The target is a CHY-type domain-containing protein from Halobacteria: MQLVGEIPVYGLEVGPETRCEHYRGERDVVAFRFACCERYYPCFRCHAAVADHEAGGWPETRFDEPSVLCGACGTTLTAPTYLDSDSRCPACEAPFNPGCKDHLEYYLER

The starting antibody Fv, numbered sequentially along each chain: VH: QVQLVQSGAEVKKPGASVKVSCKAFGYTSTDNYSHWVRQAPGQGLEWVGWIFISDGRPRYAQKFQGRVTMTRDTSISTAYMELSRLRSDDTAVYYCARTPEDYYDALFSWGQGTMVTVSS VL: DIQMTQSPSSVSASVGDRVTIACQASQYIYKFVNWYQQRPGKAPQLLIYAADKLHSGVPSRFSGSGSGTDFTLTINSLQPEDFATYYCQQYLYTPLTFGGGTKLEIK

Structure prediction before any mutation:
């Protein structure tokens, strides 16, 4: 477990900016909240590795709640704010990996 | 376009080691994974492990733990796999494969393969 | 380790036929499946990733489907270049594991 500010982030080899065993690149600084347990993980594979239950993505009915964490600065974002962000943190301008938006179905449920 | 070029075929005796190289062309960063996959004659595909090119950190399939070492030299865009204490059932074509720079889950580019033959 | 059970192990078909290849995971892997094509004497090539996403440059006659444990590759209207061996691969858990392959042969 890695704390980013006061937010615990779970997974494998989680660093202080939420890089993990699976996503170790310079822009891999995002963690996602899973509805099944309401915990933040750097990626779906981290959830699969350490959780004792199947992943549940963040449902559209809860898009008004924060569900995306910027590991660079510790701010949390709602899913719509993250999606509108042009792959960059709106608070600290840290670049995010744009490839995460190609796999939103891992993290978001409609 | 990404292209991977591997070193040539090797013939080895049981107990020896082999080191296969894989030079990459067309990448603009080191934020990608190099995988190694082998295929024994007439058989299916078997994952050996990966290495993240930026930090050189590997992960190996348990079957190869203790016999395989994956390294890279970013100055020449080359990944390496070394397999030691070879035995006849290590005879296979060894492929390198690489992920894209911003998507690590699929093996977009494959090398041509390196045949390693282990015979007494 | 996750077992990927691929069926059939071989199939004979004619140009123009529709072929379906199945892959079953030994445990839940959501959509973390890739499909590869391997022509004789060549390296594998990516066809489908994330169970149902078509890789760039792959003809639209190829499609993938499934979620959970059961996955399917479908090839509509077979062409001569499609006679090859096909592999599924899971990538949710390490070690990454492949199915045993399906050899597609001309009838």
């Amino acid at each position: 477990m890695q704390l980013v500010g006061e937010i615990p982030v779970y997974g494998l080899e989680v660093g202080p900016e939420t890089r993990c065993e699976h996503y170790r690149g310079e822009r891999d600084v995002v963690a996602f909240r899973f509805a099944c347990c309401e915990r933040y993980y750097p990626c779906f594979r981290c959830h699969a590795a350490v959780a004792d239950h199947e992943a549940g993505g963040w449902p559209e009915t809860r898009f008004d709640e924060p569900s995306v964490l910027c590991g660079a600065c510790g701010t949390t974002l709602t899913a719509p704010t993250y999606l509108d962000s042009d792959s960059r943190c709106p608070a600290c301008e840290a670049p995010f990996n744009p490839g995460c938006k190609d796999h939103l179905e891992y993290y978001l449920e409609r | 376009q990404v292209q991977l070029v591997q070193s040539g075929a090797e013939v080895k005796k049981p107990g020896a080691s082999v080191k296969v190289s894989c030079k990459a062309f067309g990448y603009t960063s080191t934020d990608n994974y190099s995988h190694w996959v082998r295929q024994a004659p007439g058989q299916g595909l078997e994952w050996v492990g990966w290495i993240f090119i930026s930090d050189g950190r590997p992960r190996y399939a348990q079957k190869f733990q203790g016999r395989v070492t994956m390294t890279r030299d970013t100055s020449i865009s080359t990944a390496y796999m070394e397999l030691s204490r070879l035995r006849s059932d290590d005879t296979a074509v060894y492929y390198c494969a690489r992920t894209p720079e911003d998507y690590y889950d699929a093996l977009f580019s494959w090398g041509q393969g390196t045949m390693v033959t282990v015979s007494s | 380790d996750i077992q990927m059970t691929q069926s059939p192990s071989s199939v004979s078909a004619s140009v123009g036929d529709r072929v379906t290849i199945a892959c079953q995971a030994s445990q839940y892997i959501y959509k973390f499946v890739n499909w590869y094509q391997q022509r004789p004497g060549k390296a594998p090539q990516l066809l489908i990733y994330a169970a149902d996403k078509l890789h760039s440059g792959v003809p639209s006659r190829f499609s993938g489907s499934g979620s959970g444990t059961d996955f399917t590759l479908t090839i509509n209207s077979l062409q001569p270049e499609d006679f090859a061996t096909y592999y599924c691969q899971q990538y949710l858990y390490t070690p990454l594991t492949f199915g045993g392959g399906t050899k597609l042969e001309i009838k």

All structures and binding effects below are model predictions, not experimental results.

## Variant 1

With heavy-chain Y104Q and light-chain L92V, the antibody was predicted to bind far more weakly than the starting design. In CDR-H3, Tyr104 had rested against target Tyr23 and Asp28 and hydrogen-bonded to the latter, while glutamine found no steady partner. In CDR-L3, Val92 kept target Ala48 and added His22 and Ala49, but gave up leucine's packing against Phe44 and Arg45. Either loss could have been responsible.

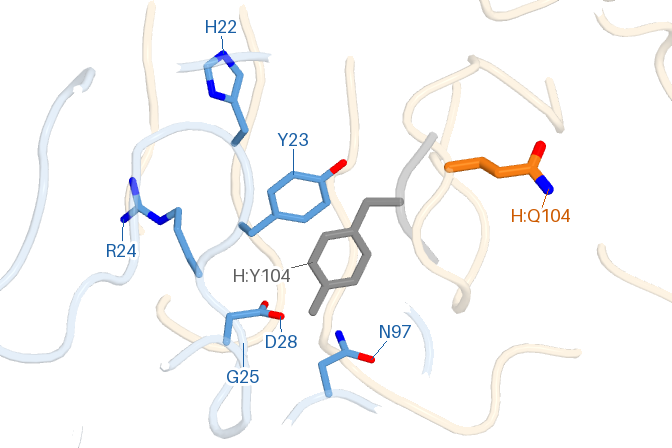
Heavy-chain Y104Q near target Tyr23 and Asp28, with the old side chain gray, the new one orange and target residues blue. Throughout, dashed lines are the polar contacts of just the one model drawn; only those that persist from model to model count as bonds in the text.

## Variant 2

Heavy-chain D102N/D105Y with light-chain F32V was a large setback for predicted binding. Heavy-chain Asp105 had formed a salt bridge with target Arg45 and a hydrogen bond with Tyr23, and light-chain Phe32 had covered target Phe44, Arg45 and Tyr106. Heavy-chain Asp102 had only grazed the surface. The new complex could not be modelled reliably, but removing two partners of Arg45 at once is a plausible cause.

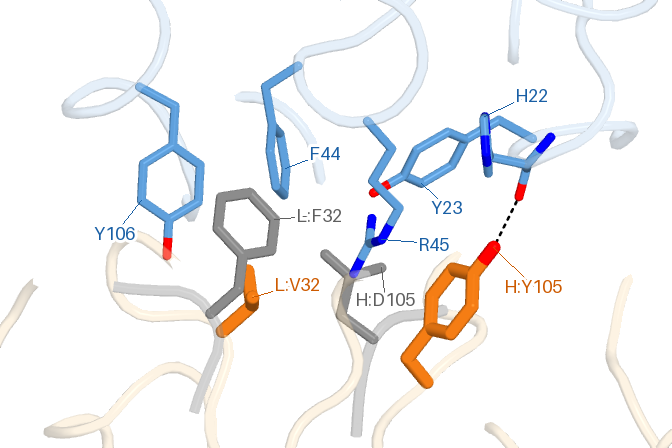
Heavy-chain D105Y and light-chain F32V near target Tyr23, Phe44, Arg45 and Tyr106.

## Variant 3

Heavy-chain F52Y/T99Y/D102I gave a much weaker predicted hit than the current lead, still the starting design. Tyr52 in CDR-H2 added hydrogen bonds to the backbone of target Arg24 and Gly25, while heavy-chain Tyr99 made no lasting contact and Ile102 only marginal ones. The antibody also shifted, and heavy-chain Tyr33 lost its hold on target His22. That disruption may have outweighed the new bonds.

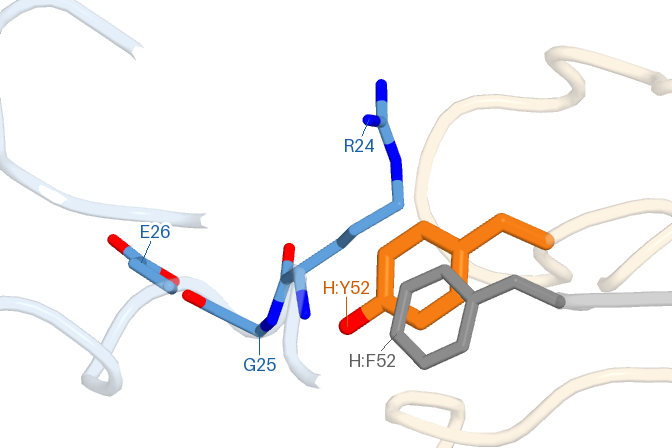
Heavy-chain F52Y beside target Arg24, Gly25 and Glu26.

## Variant 4

With light-chain Y28F/Y93V, the antibody was predicted to bind about as strongly as the current lead, which stayed in place. Phe28 in CDR-L1 kept little of tyrosine's contact with target Glu54, and Val93 in CDR-L3 still sat against target Ala48. Neither tyrosine seemed essential, although contacts gained elsewhere may have compensated.

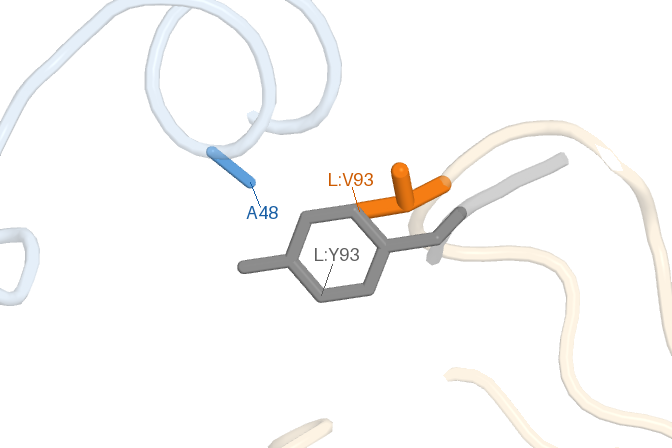
Light-chain Y93V beside target Ala48.

## Variant 5

Introduced alone, light-chain F32R was a large setback for predicted binding. It removed the CDR-L1 ring that lay against target Phe44, Arg45 and Tyr106, and no trustworthy arrangement of the complex emerged. A positive charge is probably a poor match for an aromatic patch that already holds an arginine.

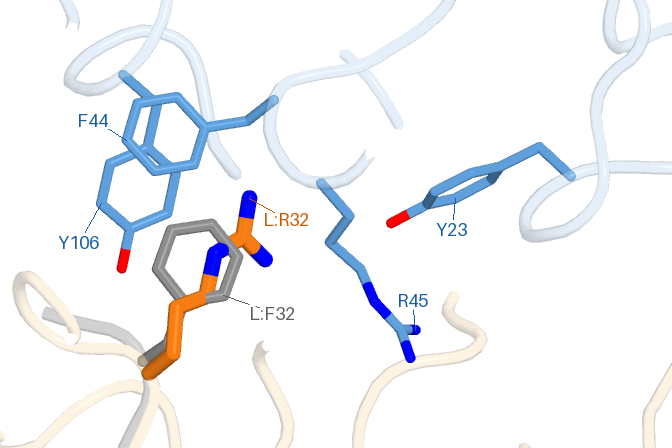
Light-chain F32R near target Phe44, Arg45 and Tyr106.

## Variant 6

Light-chain F32Q made a weaker predicted hit than the current lead. Glutamine still touched target Phe44, but met Arg45 and Tyr106 through hydrogen bonds instead of ring packing, and some CDR-H1 contacts disappeared. The neutral amide appeared easier to accommodate than arginine, without matching phenylalanine in this setting.

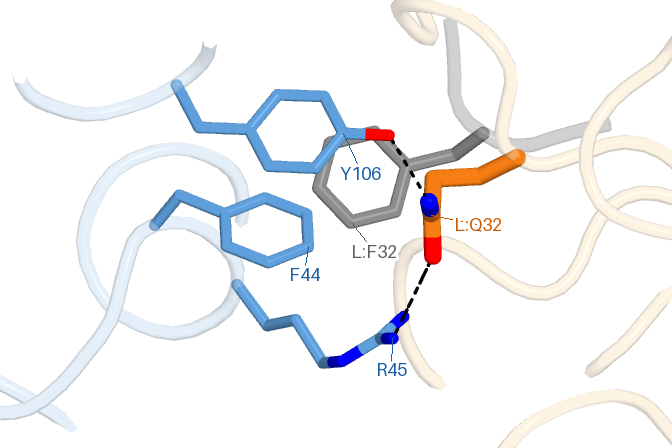
Light-chain F32Q among target Phe44, Arg45 and Tyr106.

## Variant 7

With light-chain L96E, the antibody was predicted to bind more strongly, and it became the current lead. Leu96 in CDR-L3 had only brushed target Arg45, whereas glutamate formed a salt bridge with it. No other contact changed, so the likely explanation is that Arg45 gained a second acidic partner alongside heavy-chain Asp105.

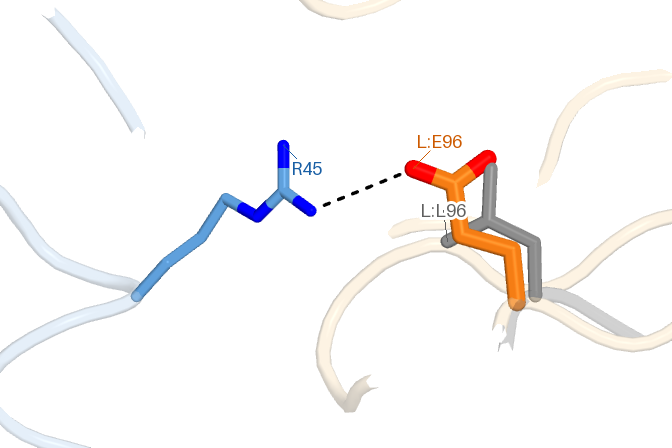
Light-chain L96E beside target Arg45.

## Variant 8

Heavy-chain D105F was a neutral change for predicted binding and was not kept. Aspartate's hydrogen bond to target Tyr23 and salt bridge to Arg45 gave way to ring packing against both residues and His103. That packing may have repaid the lost polar bonds, especially with light-chain Glu96 now offering Arg45 a countercharge.

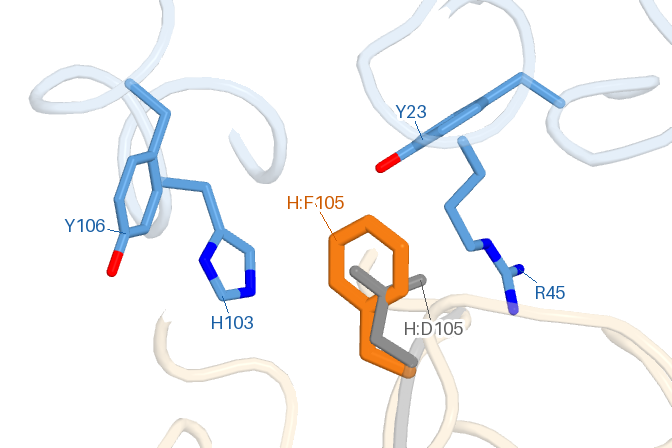
Heavy-chain D105F among target Tyr23, Arg45 and His103.

## Variant 9

Heavy-chain P58T/D102Y with light-chain F32Q produced a stronger predicted hit, and all three substitutions joined the current lead. Where heavy-chain Asp102 had skimmed the surface, Tyr102 lay against target Arg27, Asn97 and Pro98, with its backbone hydrogen-bonded to Asn97. Heavy-chain position 58 made no steady contact before or after, and light-chain Gln32 retained only target Tyr106.

Since F32Q alone had been unfavorable, filling unused space with Tyr102 is the most plausible source of the gain, though no variant isolated it.

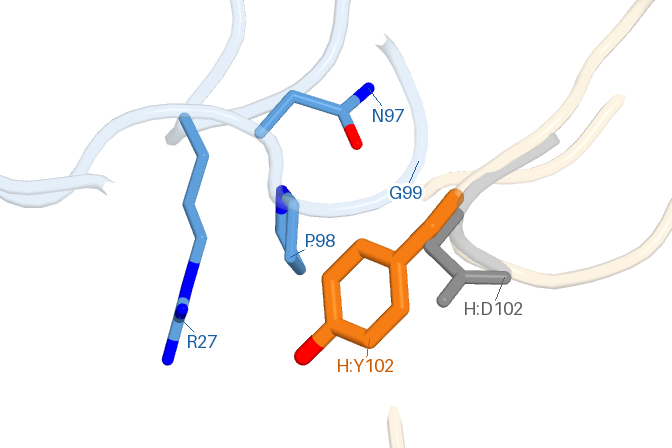
Heavy-chain D102Y near target Arg27, Asn97 and Pro98.

## Variant 10

With heavy-chain R57S, modelled binding was about as strong as before, and the current lead stood. Arg57 in CDR-H2 had formed a salt bridge with target Glu13 but also sat close to the positive Arg24. Serine kept contact with Arg24 and hydrogen-bonded to it. Losing the attraction and relieving the repulsion may have roughly cancelled.

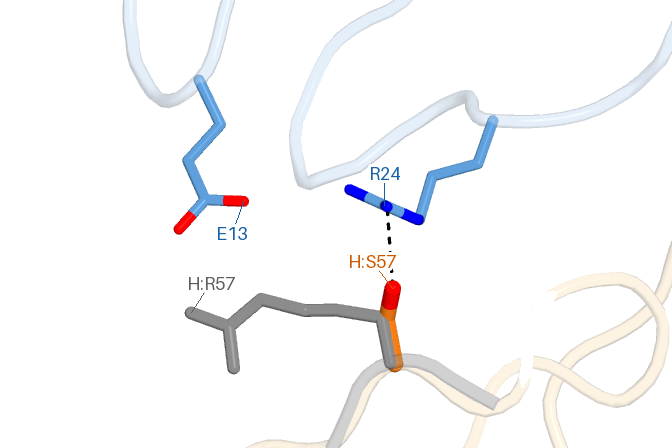
Heavy-chain R57S near target Glu13 and Arg24.

## Variant 11

Heavy-chain Y33R/F52G/Y103G was a major setback for predicted binding. Arg33 in CDR-H1 preserved the hydrogen bonds to the backbone of target Glu21 and His22, but brought a positive charge near Arg45. The glycines erased the packing of heavy-chain Phe52 against target Arg24 and Gly25, and of heavy-chain Tyr103 against target Asp102. Repulsion, lost surface and floppier loops could all have contributed.

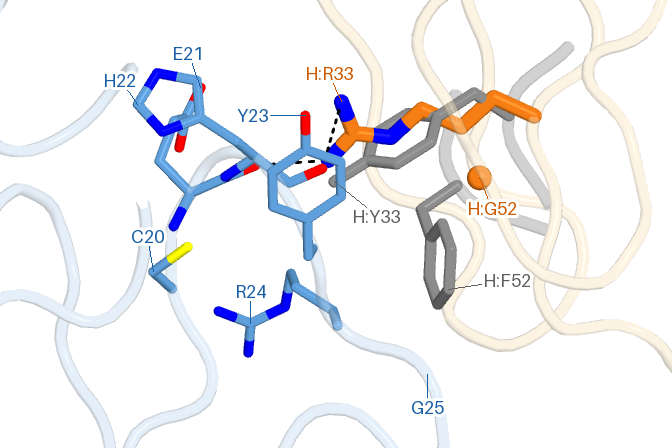
Heavy-chain Y33R/F52G along the target stretch from Cys20 to Gly25.

## Variant 12

Heavy-chain F52Y with light-chain Q32F/K53N gave a weaker predicted hit than the current lead. Light-chain Phe32 regained target Phe44 and Arg45, and heavy-chain Tyr52 again bonded to the target backbone, though it lost packing against Gly25. In CDR-L2, Asn53 dropped lysine's salt bridge to target Glu105 and its hydrogen bond to the backbone of target Asp102. That loss is a reasonable suspect, but F52Y had now appeared in two unfavorable combinations and could not be cleared.

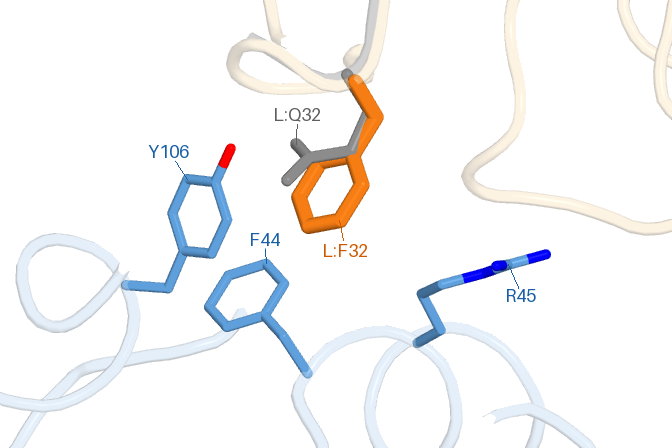
Light-chain Q32F among target Phe44, Arg45 and Tyr106.

## Variant 13

With light-chain Q32F/E96D, the antibody was expected to bind about as strongly as the current lead, and neither substitution was kept. Phe32 recovered its packing against target Phe44 and Arg45, but Asp96, one methylene shorter than glutamate, hardly reached Arg45. Better packing and a lost salt bridge probably offset each other.

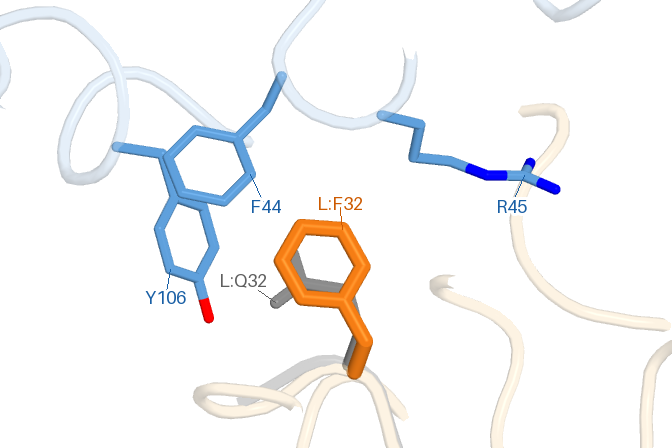
Light-chain Q32F with target Phe44, Arg45 and Tyr106.

## Variant 14

Introduced into CDR-L3, light-chain L92F/Y93G was a large setback for computed binding. Phe92 kept target Phe44, Ala48 and the backbone hydrogen bond to Arg45, but lost leucine's packing against that arginine. Gly93 no longer covered target Ala48. Because valine had been tolerated at light-chain position 93, the trouble may have been a glycine loosening the loop, an ill-fitting ring next door, or both.

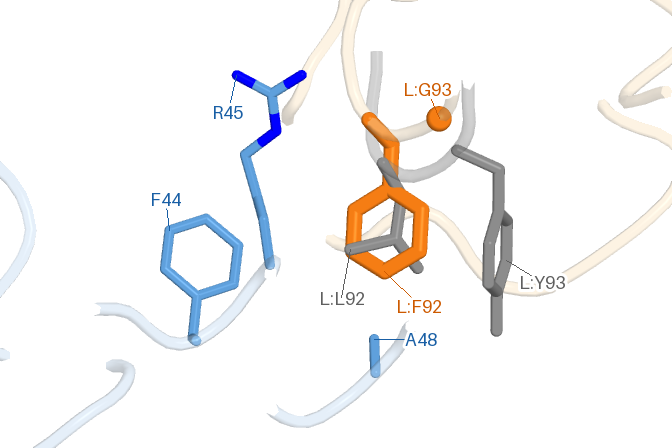
Light-chain L92F/Y93G near target Phe44, Arg45 and Ala48.

## Variant 15

Heavy-chain Y104H/D105Y made a weaker predicted hit than the current lead. His104 still lay against target Tyr23 and hydrogen-bonded to Asp28. Tyr105 engaged target His103, abandoning aspartate's bonds to Tyr23 and Arg45. The phenylalanine tolerated there earlier had stayed in touch with both, which suggests that losing those partners mattered more than losing the charge itself.

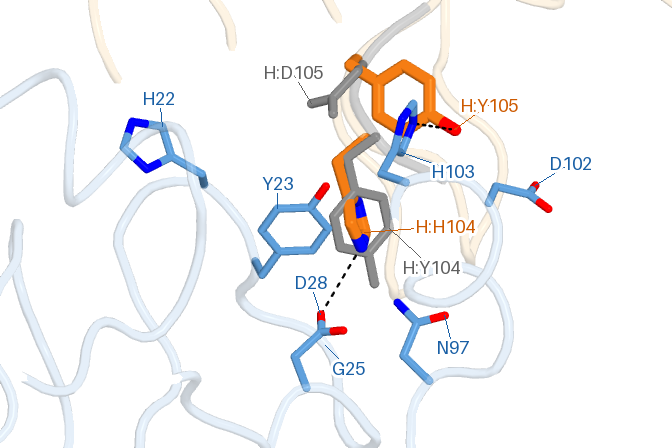
Heavy-chain Y104H/D105Y near target Tyr23, Asp28 and His103.

## Variant 16

With heavy-chain Y33M/Y104M and light-chain Y30F, the antibody was predicted to bind far more weakly than the current lead. Heavy-chain Met33 scarcely reached target His22, and Met104 kept target Tyr23 but lost Asp28. Light-chain Phe30 lost the hydrogen bond to the backbone of target Ala55 and traded Phe44 and Glu54 for Glu105 and Tyr106. The antibody shifted on the target, perhaps because it had lost three hydrogen-bonding tyrosines together.

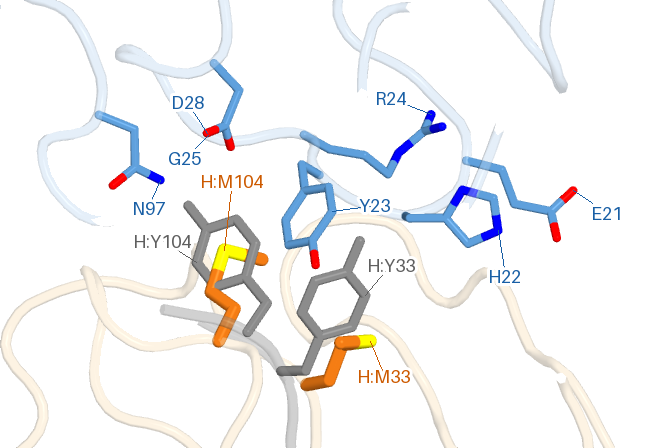
Heavy-chain Y33M/Y104M near target Glu21, His22, Tyr23 and Asp28.

## Variant 17

Heavy-chain Y33F/R57L improved predicted binding and became the current lead. Phe33 gave up the hydroxyl's hydrogen bonds but kept its ring against target His22 and Arg24. Leu57 lost the salt bridge to target Glu13, yet packed against Arg24 without a competing positive charge. Elsewhere, the backbone of heavy-chain Tyr104 bonded to target Tyr23, and light-chain Tyr49 and Lys53 settled against target His103.

Nonpolar cover may suit the aliphatic stem of Arg24, although the contributions of the two substitutions were not separated.

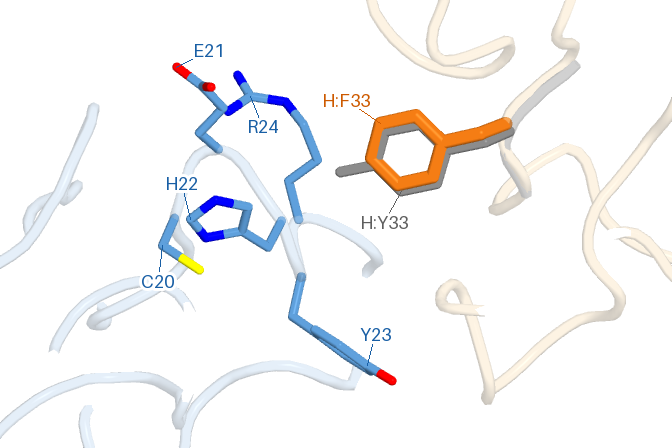
Heavy-chain Y33F near target Glu21, His22 and Arg24.

## Variant 18

Heavy-chain Y104H alone gave a predicted hit comparable to the current lead and was not kept. Histidine preserved the packing and backbone hydrogen bond with target Tyr23, lost Asp28, and bonded to the backbone of His22. A polar ring therefore seemed sufficient here, which also points toward D105Y as the liability in variant 15.

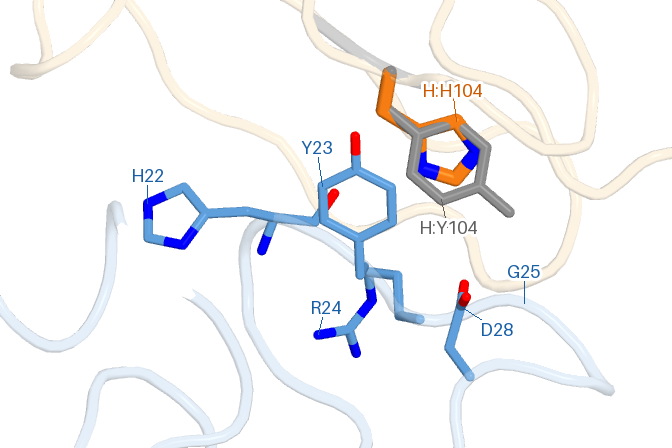
Heavy-chain Y104H near target His22, Tyr23 and Asp28.

## The final design and what the predictions favor

Variant 17 was the best overall, with far stronger predicted binding than the start. It carried heavy-chain Y33F/R57L/P58T/D102Y and light-chain F32Q/L96E.

Final sequence: VH: QVQLVQSGAEVKKPGASVKVSCKAFGYTSTDNFSHWVRQAPGQGLEWVGWIFISDGLTRYAQKFQGRVTMTRDTSISTAYMELSRLRSDDTAVYYCARTPEYYYDALFSWGQGTMVTVSS VL: DIQMTQSPSSVSASVGDRVTIACQASQYIYKQVNWYQQRPGKAPQLLIYAADKLHSGVPSRFSGSGSGTDFTLTINSLQPEDFATYYCQQYLYTPETFGGGTKLEIK

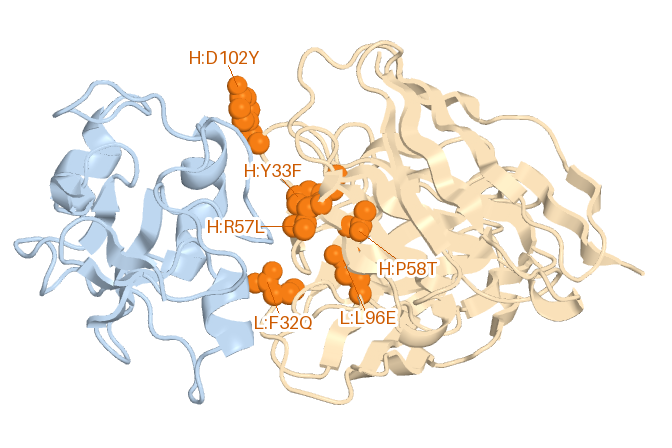
The final complex, with the target pale blue, the binder pale orange and side chains that differ from the start as orange spheres.

Around target Arg45, the predictions favor an acid long enough to reach it, as light-chain Glu96 was. Heavy-chain position 105 suited aspartate or phenylalanine, both of which contacted target Tyr23 and Arg45. Light-chain Leu92 covered the adjoining target Phe44 and Ala48. Light-chain position 32 preferred phenylalanine in direct comparison, so the final glutamine may simply have been carried along.

Along the target loop from Glu21 to Asp28, they favor rings at heavy-chain positions 33 and 52, with no hydroxyl required, and tyrosine or histidine at 104. An uncharged residue at heavy-chain position 57 sufficed beside target Arg24, which had a salt bridge from heavy-chain Asp55. Nearby, the favored design placed heavy-chain Tyr102 over target Arg27, Asn97 and Pro98, and light-chain Lys53 against target His103 and Glu105.

The predictions argue against positive charge near target Arg45. With less certainty, because those substitutions came in groups, they also argue against replacing interface rings with glycine or methionine, or changing light-chain Leu92 or Lys53. Extra hydrogen bonds were no dependable substitute for lost packing.